An arginine on one of the target's helices set this site apart, offering a charged tip for salt bridges and a long stem for packing, next to a stretch of hydrophobic surface. The target was a putative response regulator receiver protein from Sphingobium, possibly a single domain of it, and the binder was a 79-residue minibinder. All structures and binding outcomes here were computed, not measured.

Target sequence: MIMESAPVSAARHQMLLLEDDPGVRRSMQLVFQGQGYDVRAFASGEALLGDARAVQAACLIADYALAGKDGISVLSSLRSAGWQGPALLVSAFATPDLERRARQAGFAEIFEKPVKLHLLMDALERARAGQQAPDTLC

Starting binder: SFDVEEIREILQEVDDEEFRREVEAALSKGAKAALRAILEIYREDEEKEDAARKALRKIIKKFGDEAIEFIWNYAMENS

That arginine was the target's R26, and at the start the binder's Y42, R43 and E49 surrounded it. Binder L56 lay against target L30. In the binder's fifth helix, I68 and I71 touched target V31, while W72 sat among target M28, V31, F32, L117 and L120. Every substitution below was made in the binder, on the best design so far, called the working design.

## Mutant 1: S79M

The S79M mutant was predicted to bind less tightly than the starting design. The serine, at the binder's C-terminus, rested against target V24 and K113, and methionine reached the same residues. A longer hydrophobic side chain may have had little to bury itself in here, though the contacts did not explain the loss. Serine stayed.

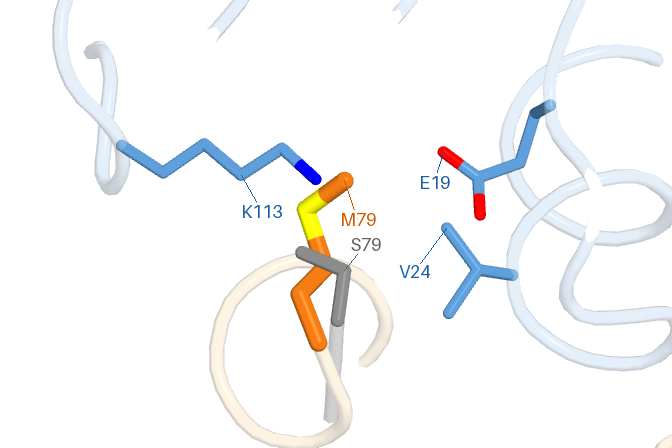
S79M near target E19, V24 and K113, with the old side chain in gray, the new one in orange and target residues in blue. Here and below, any dashes link polar atoms that lie close in one sampled model; the discussion ignores those that don't recur across predictions.

## Mutant 2: E49V and I68A

With E49V and I68A, the binder engaged the target more strongly in the model. In helix 4, valine gave up the glutamate's salt bridge to target R26 but still packed against it. In helix 5, isoleucine had covered target V31 and G34, whereas alanine only grazed V31, Q35 and L117.

Meanwhile, binder E46 formed a salt bridge to R26, and binder Y42 gained a hydrogen bond to its backbone. Valine may have suited the arginine's stem while E46 took over the charge, but the substitutions were not tested separately. Both entered the working design.

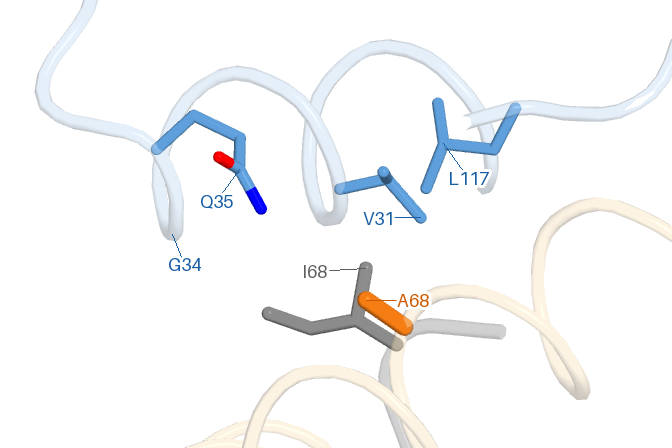
I68A beside target V31, G34, Q35 and L117.

## Mutant 3: R57Q

Following R57Q, the modelled complex was about as stable as before. The arginine in helix 4 had only brushed target L30, and glutamine settled more closely against it. Neither that packing nor the lost charge seemed to matter much, and R57 was kept.

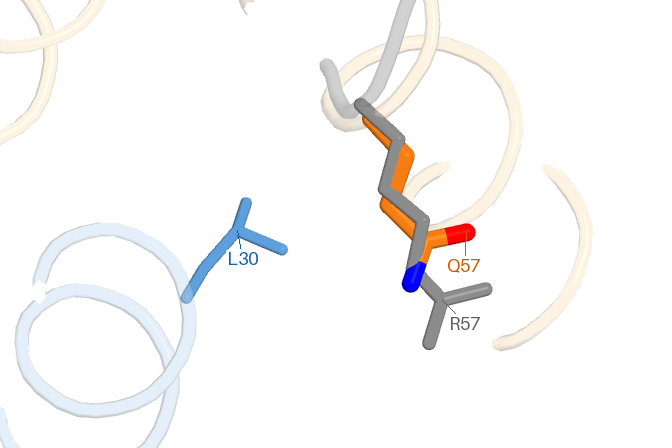
R57Q next to target L30.

## Mutant 4: Y42A and D65N

The predicted effect of Y42A with D65N on binding was negative. The tyrosine in helix 3 had packed against target R26 and L30 and hydrogen-bonded with R26. Alanine made no lasting contact, and binder E46 lost its salt bridge. Position 65, in helix 5, skimmed target Q35 as either residue. Emptying position 42 was the likelier cause, though the pairing left this unproven. Neither substitution was retained.

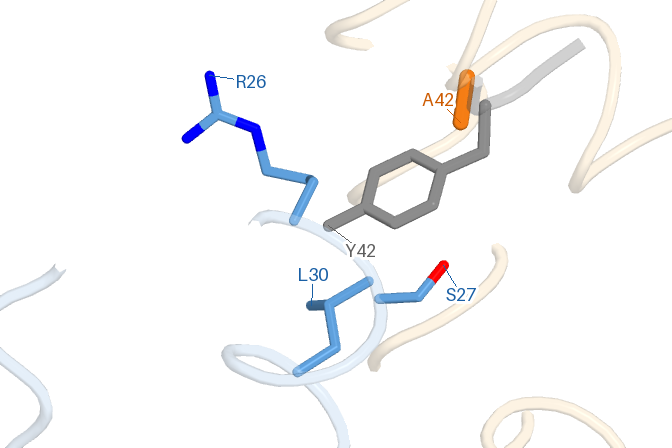
Y42A with target R26, S27 and L30.

## Mutant 5: K32E

As for K32E, computed binding was essentially unaffected. Neither lysine nor glutamate at this helix 3 position made steady contact with the target, which probably explained why even a charge reversal passed unnoticed. The working design kept K32.

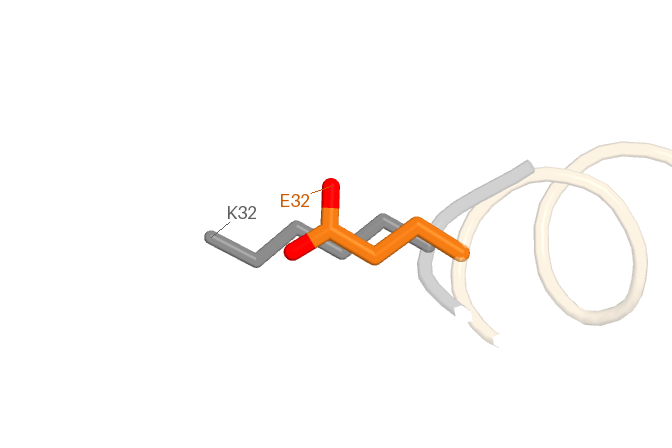
K32E, with no target residue close enough to be drawn.

## Mutant 6: Y42W

The Y42W mutant was expected to bind far less tightly than the working design. Tryptophan still lay against target R26 and L30 and also reached S27. However, the tyrosine's hydrogen bond to the R26 backbone disappeared, as did the salt bridge from binder E46. The larger ring may have disturbed the fit around the arginine despite touching more of the target. It was discarded.

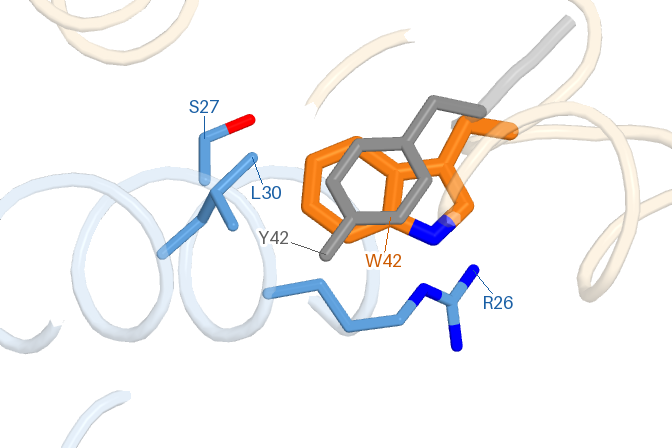
Y42W against target R26, S27 and L30.

## Mutant 7: L56F

Carrying L56F, the binder engaged the target much more weakly in the prediction. Both side chains packed on target L30 from helix 4, but with phenylalanine, binder V49 lost touch with target R26. A rigid ring in a space suited to leucine may have pushed the helix out of position. L56 remained.

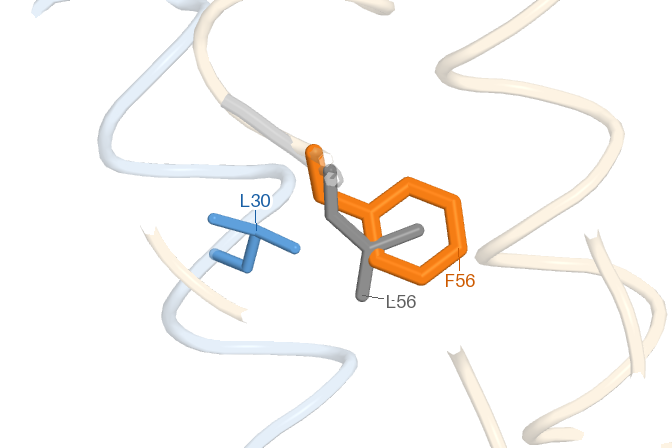
L56F beside target L30.

## Mutant 8: Y42W and A75G

After Y42W and A75G, the computed complex was far less stable. Tryptophan touched target R26, S27 and L30 without the tyrosine's hydrogen bonds, and binder E46 and V49 both lost their hold on R26. In helix 5, alanine had lightly touched target V24 and S27, and glycine grazed these and G23.

New packing of binder W72 on target V115 and binder M76 on target M28 did not compensate. Y42W alone had caused a large predicted loss, so the glycine's share was unclear. Both were dropped.

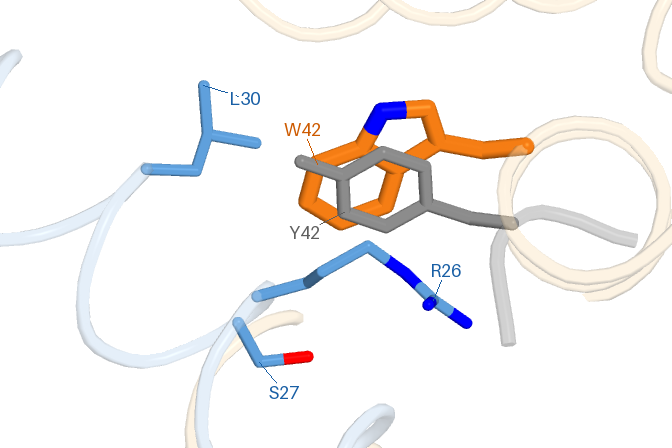
Y42W among target R26, S27 and L30.

## Mutant 9: A68V and E69Y

Together, A68V and E69Y had a negative effect on predicted binding. Both lay in helix 5, where the old residues made only glancing contacts. Valine now packed on target V31, and tyrosine on target L117. Covering hydrophobic residues often helps, so the contacts did not account for the decline, and neither substitution could be singled out. The working design was unchanged.

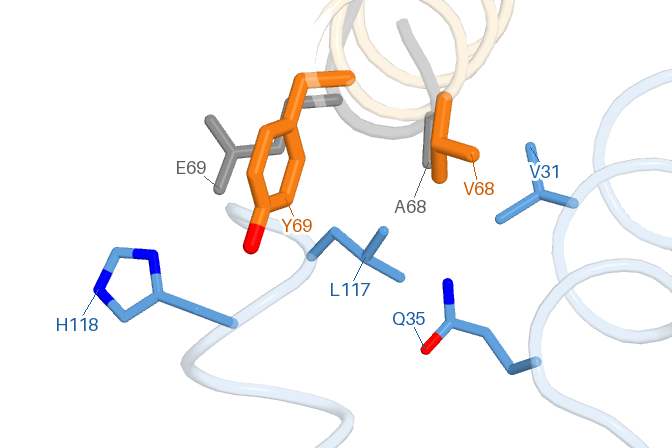
A68V and E69Y near target V31, Q35, L117 and H118.

## Mutant 10: S79R

With S79R, modelled binding suffered. The terminal arginine kept the serine's contact with target V24 but brought a positive charge close to target K113. Binder M76 gained packing on target M28, while binder I71 lost it on target S27. Repulsion may have contributed, but uncharged methionine had also fared poorly, suggesting that long side chains were unwelcome here. S79 stayed.

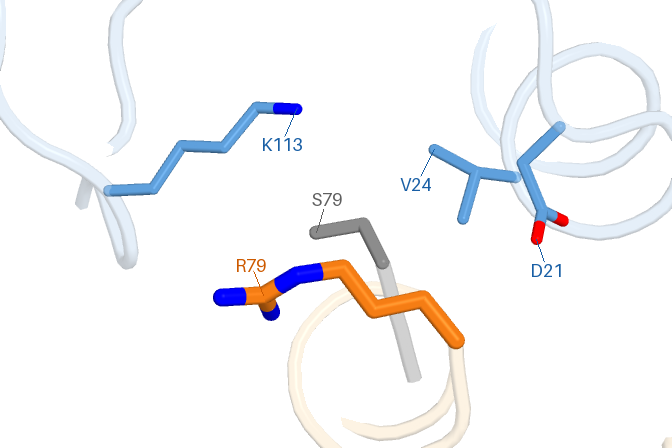
S79R near target D21, V24 and K113.

## Mutant 11: R43A

The R43A mutant was predicted to bind more tightly than the working design. This helix 3 arginine had formed a salt bridge with target D21 in the starting design, but no longer did so. Its remaining contacts, packing on target G23 and a backbone hydrogen bond to target R26, survived with alanine. The contacts thus gave no clear reason for the gain, though removing a flexible positive side chain near R26 may have helped. R43A was carried forward.

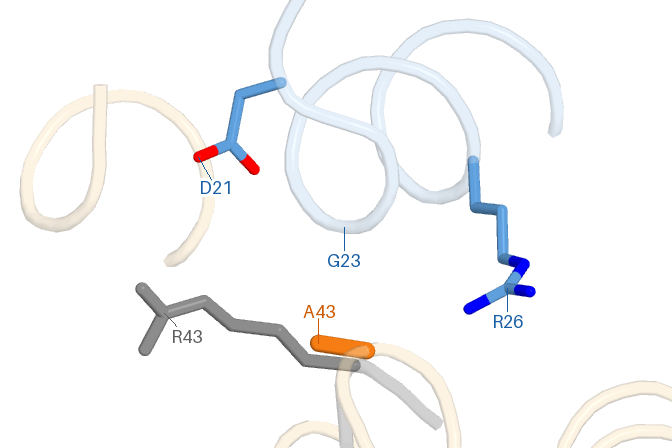
R43A with target D21, G23 and R26.

## Mutant 12: Y42L

The Y42L mutant engaged the target more strongly than the working design did, according to the model. Leucine still packed on target R26 and hydrogen-bonded to it through the binder's backbone, but gave up the tyrosine's contact with L30 and its bond to the target's backbone. Binder A43 lost its contacts, while binder R53 settled onto target L30 and binder A75 onto target V24.

Set beside alanine and tryptophan, this suggested that position 42 needed enough bulk to meet the arginine, but not so much as to hinder the seating of the helices. Y42L joined the working design.

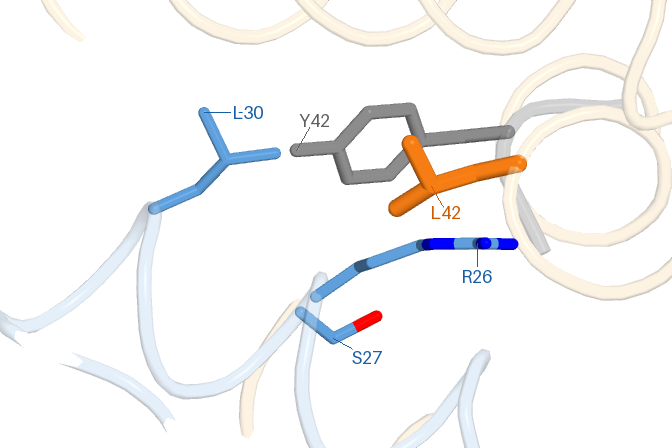
Y42L beside target R26, S27 and L30.

## Mutant 13: E46Q

Following E46Q, the predicted stability of the complex was about the same. This loop glutamate had formed a salt bridge with target R26, which glutamine only brushed, and binder L42 picked up packing on target L30. Either the new packing offset the loss or the bridge was worth little, as exposed ones often are. Its disappearance therefore seemed insufficient to explain the earlier losses at position 42. E46 was kept.

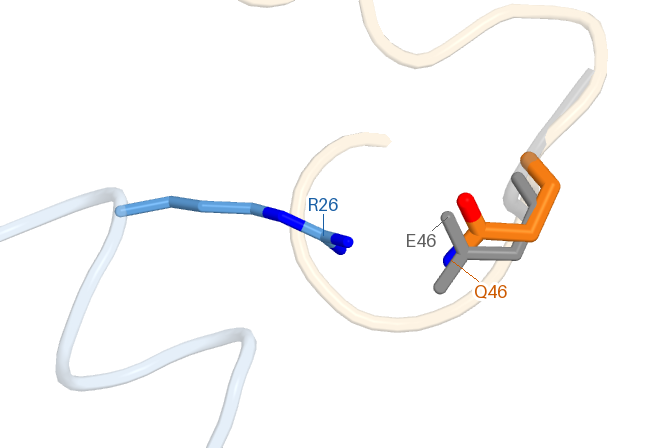
E46Q next to target R26.

## Mutant 14: R53K

The computed effect of R53K on binding was neutral. The helix 4 arginine packed on target L30 but held its charge near target R26, and lysine made only faint contact with either. Reduced packing and reduced repulsion may have cancelled out. R53 remained.

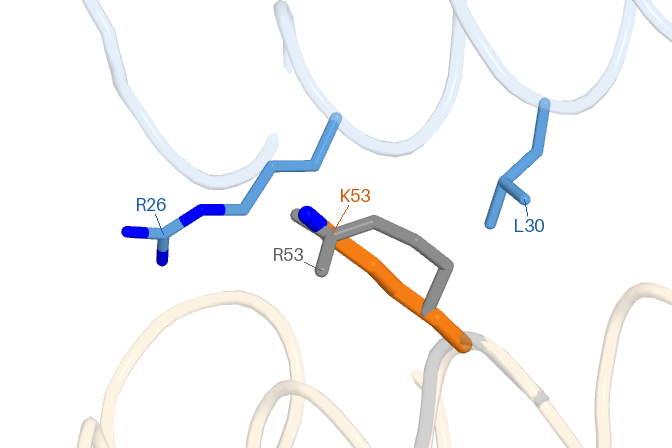
R53K near target R26 and L30.

## Mutant 15: L56P and A75P

In the case of L56P with A75P, predicted binding suffered badly. Leucine had rested on target L30 and alanine on target V24, but the mutant could not be placed reliably on the target, so its contacts were unknown. Proline lacks the backbone amide hydrogen that a helix relies on, and may have distorted helix 4, helix 5 or both. Neither was adopted.

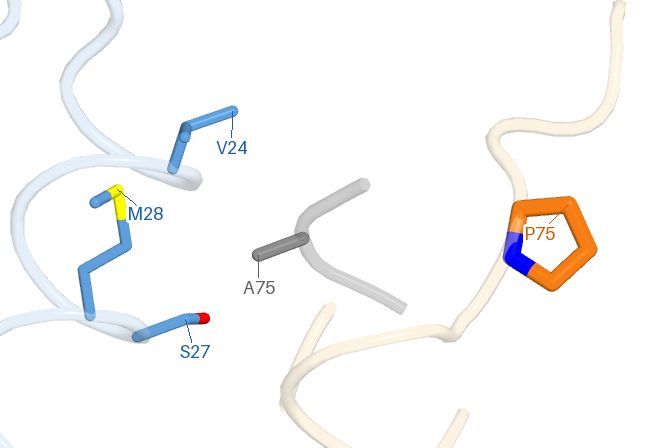
A75P laid onto the earlier design's pose, with target V24, S27 and M28.

## Mutant 16: R57F

The R57F mutant was expected to bind about as well as the working design. Phenylalanine preserved the packing that arginine now made on target L30 and extended it to Q33. With charged, polar and aromatic residues all faring alike, position 57 appeared to be a tolerant edge of the interface. Arginine stayed.

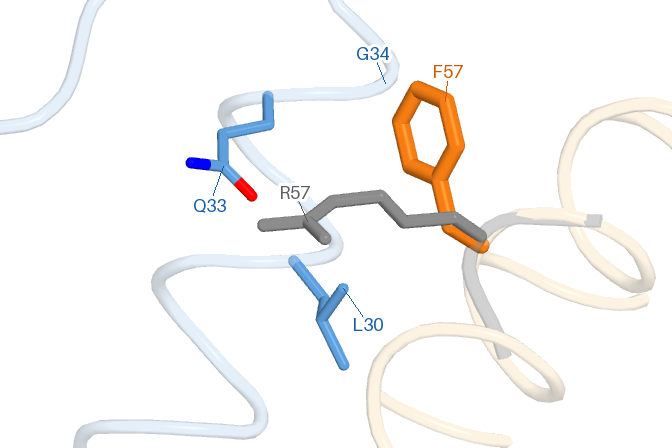
R57F beside target L30, Q33 and G34.

## Mutant 17: I71V

With I71V, the binder engaged the target about as strongly in the model. Valine, shorter by a carbon, packed against target S27 and V31 from helix 5 just as isoleucine had. Either branched hydrophobic side chain seemed adequate, and I71 was retained.

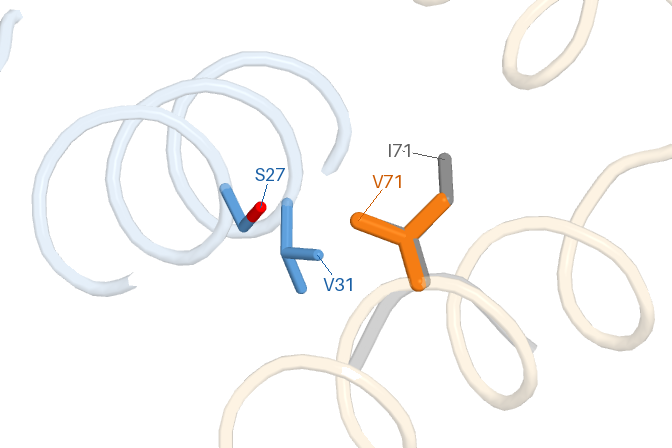
I71V against target S27 and V31.

## Mutant 18: A68I

After A68I, the modelled complex was about equally stable. Restoring the original isoleucine replaced light contact with target V31 and L117 by packing on V31 and G34, while binder R53 and A75 lost their packing on target L30 and V24. This hinted that E49V had driven the gain in mutant 2, although the surrounding design had since changed. A68 stayed.

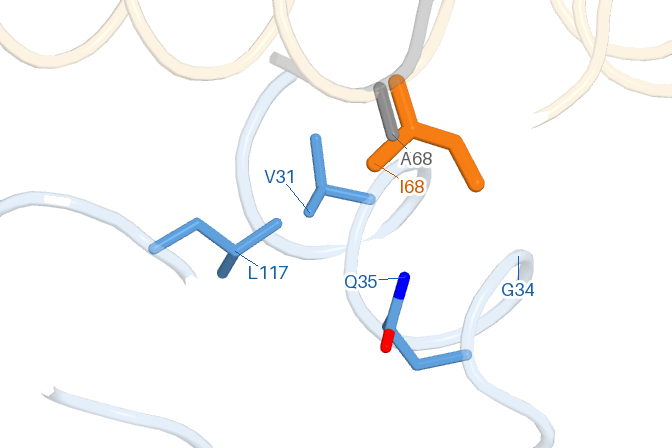
A68I with target V31, G34, Q35 and L117.

## Mutant 19: R53Y and A75F

The predicted effect of R53Y with A75F was strongly negative. Tyrosine kept the contact with target L30, removed the like charge near R26 and hydrogen-bonded to Q33. Phenylalanine spread over target G23, V24 and S27, where alanine had packed only on V24. Binder A68 gained packing on target V31, but binder I71 lost it, and binder S79 left target V24 and K113. The phenylalanine may have levered helix 5 away, though the tyrosine could not be cleared. Both were set aside.

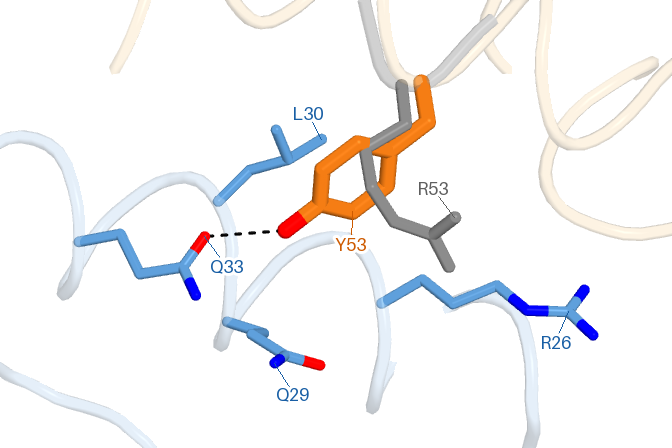
R53Y near target R26, Q29, L30 and Q33.

## What the target favored

The best design overall was mutant 12, carrying Y42L, R43A, E49V and I68A. It had a confidently modelled interface and was predicted to bind far better than the starting design.

Final binder: SFDVEEIREILQEVDDEEFRREVEAALSKGAKAALRAILEILAEDEEKVDAARKALRKIIKKFGDEAAEFIWNYAMENS

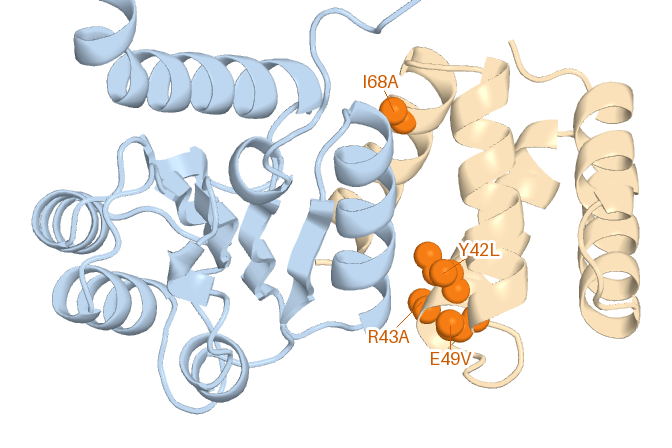
The final complex, with the target in pale blue, the binder in pale orange and the side chains that differ from the start as orange spheres.

Around target R26, the predictions favored modest aliphatic side chains: leucine at binder position 42, alanine at 43 and probably valine at 49. Binder E46 supplied a salt bridge, although glutamine served as well. Target L30 was covered by binder R53, L56, R57 and I60, with leucine strongly preferred to phenylalanine at 56 and more freedom at 57.

On helix 5, binder W72 filled the hydrophobic patch of target M28, V31, F32, L117 and L120 and hydrogen-bonded to the V115 backbone, while binder M76 rested on target P114. Neither was substituted, so their importance was inferred from contacts alone. Position 71 accepted isoleucine or valine, and 68 accepted alanine or isoleucine. Near target V24, the best design kept the small A75 and S79.

The predictions argued against tryptophan at 42, phenylalanine at 56 and long side chains at 79. Less certainly, because they came in pairs, they also argued against alanine at 42, a large ring at 75 and prolines in the contacting helices. Overall, they favored side chains that fitted the available space over larger ones that merely touched more of the target.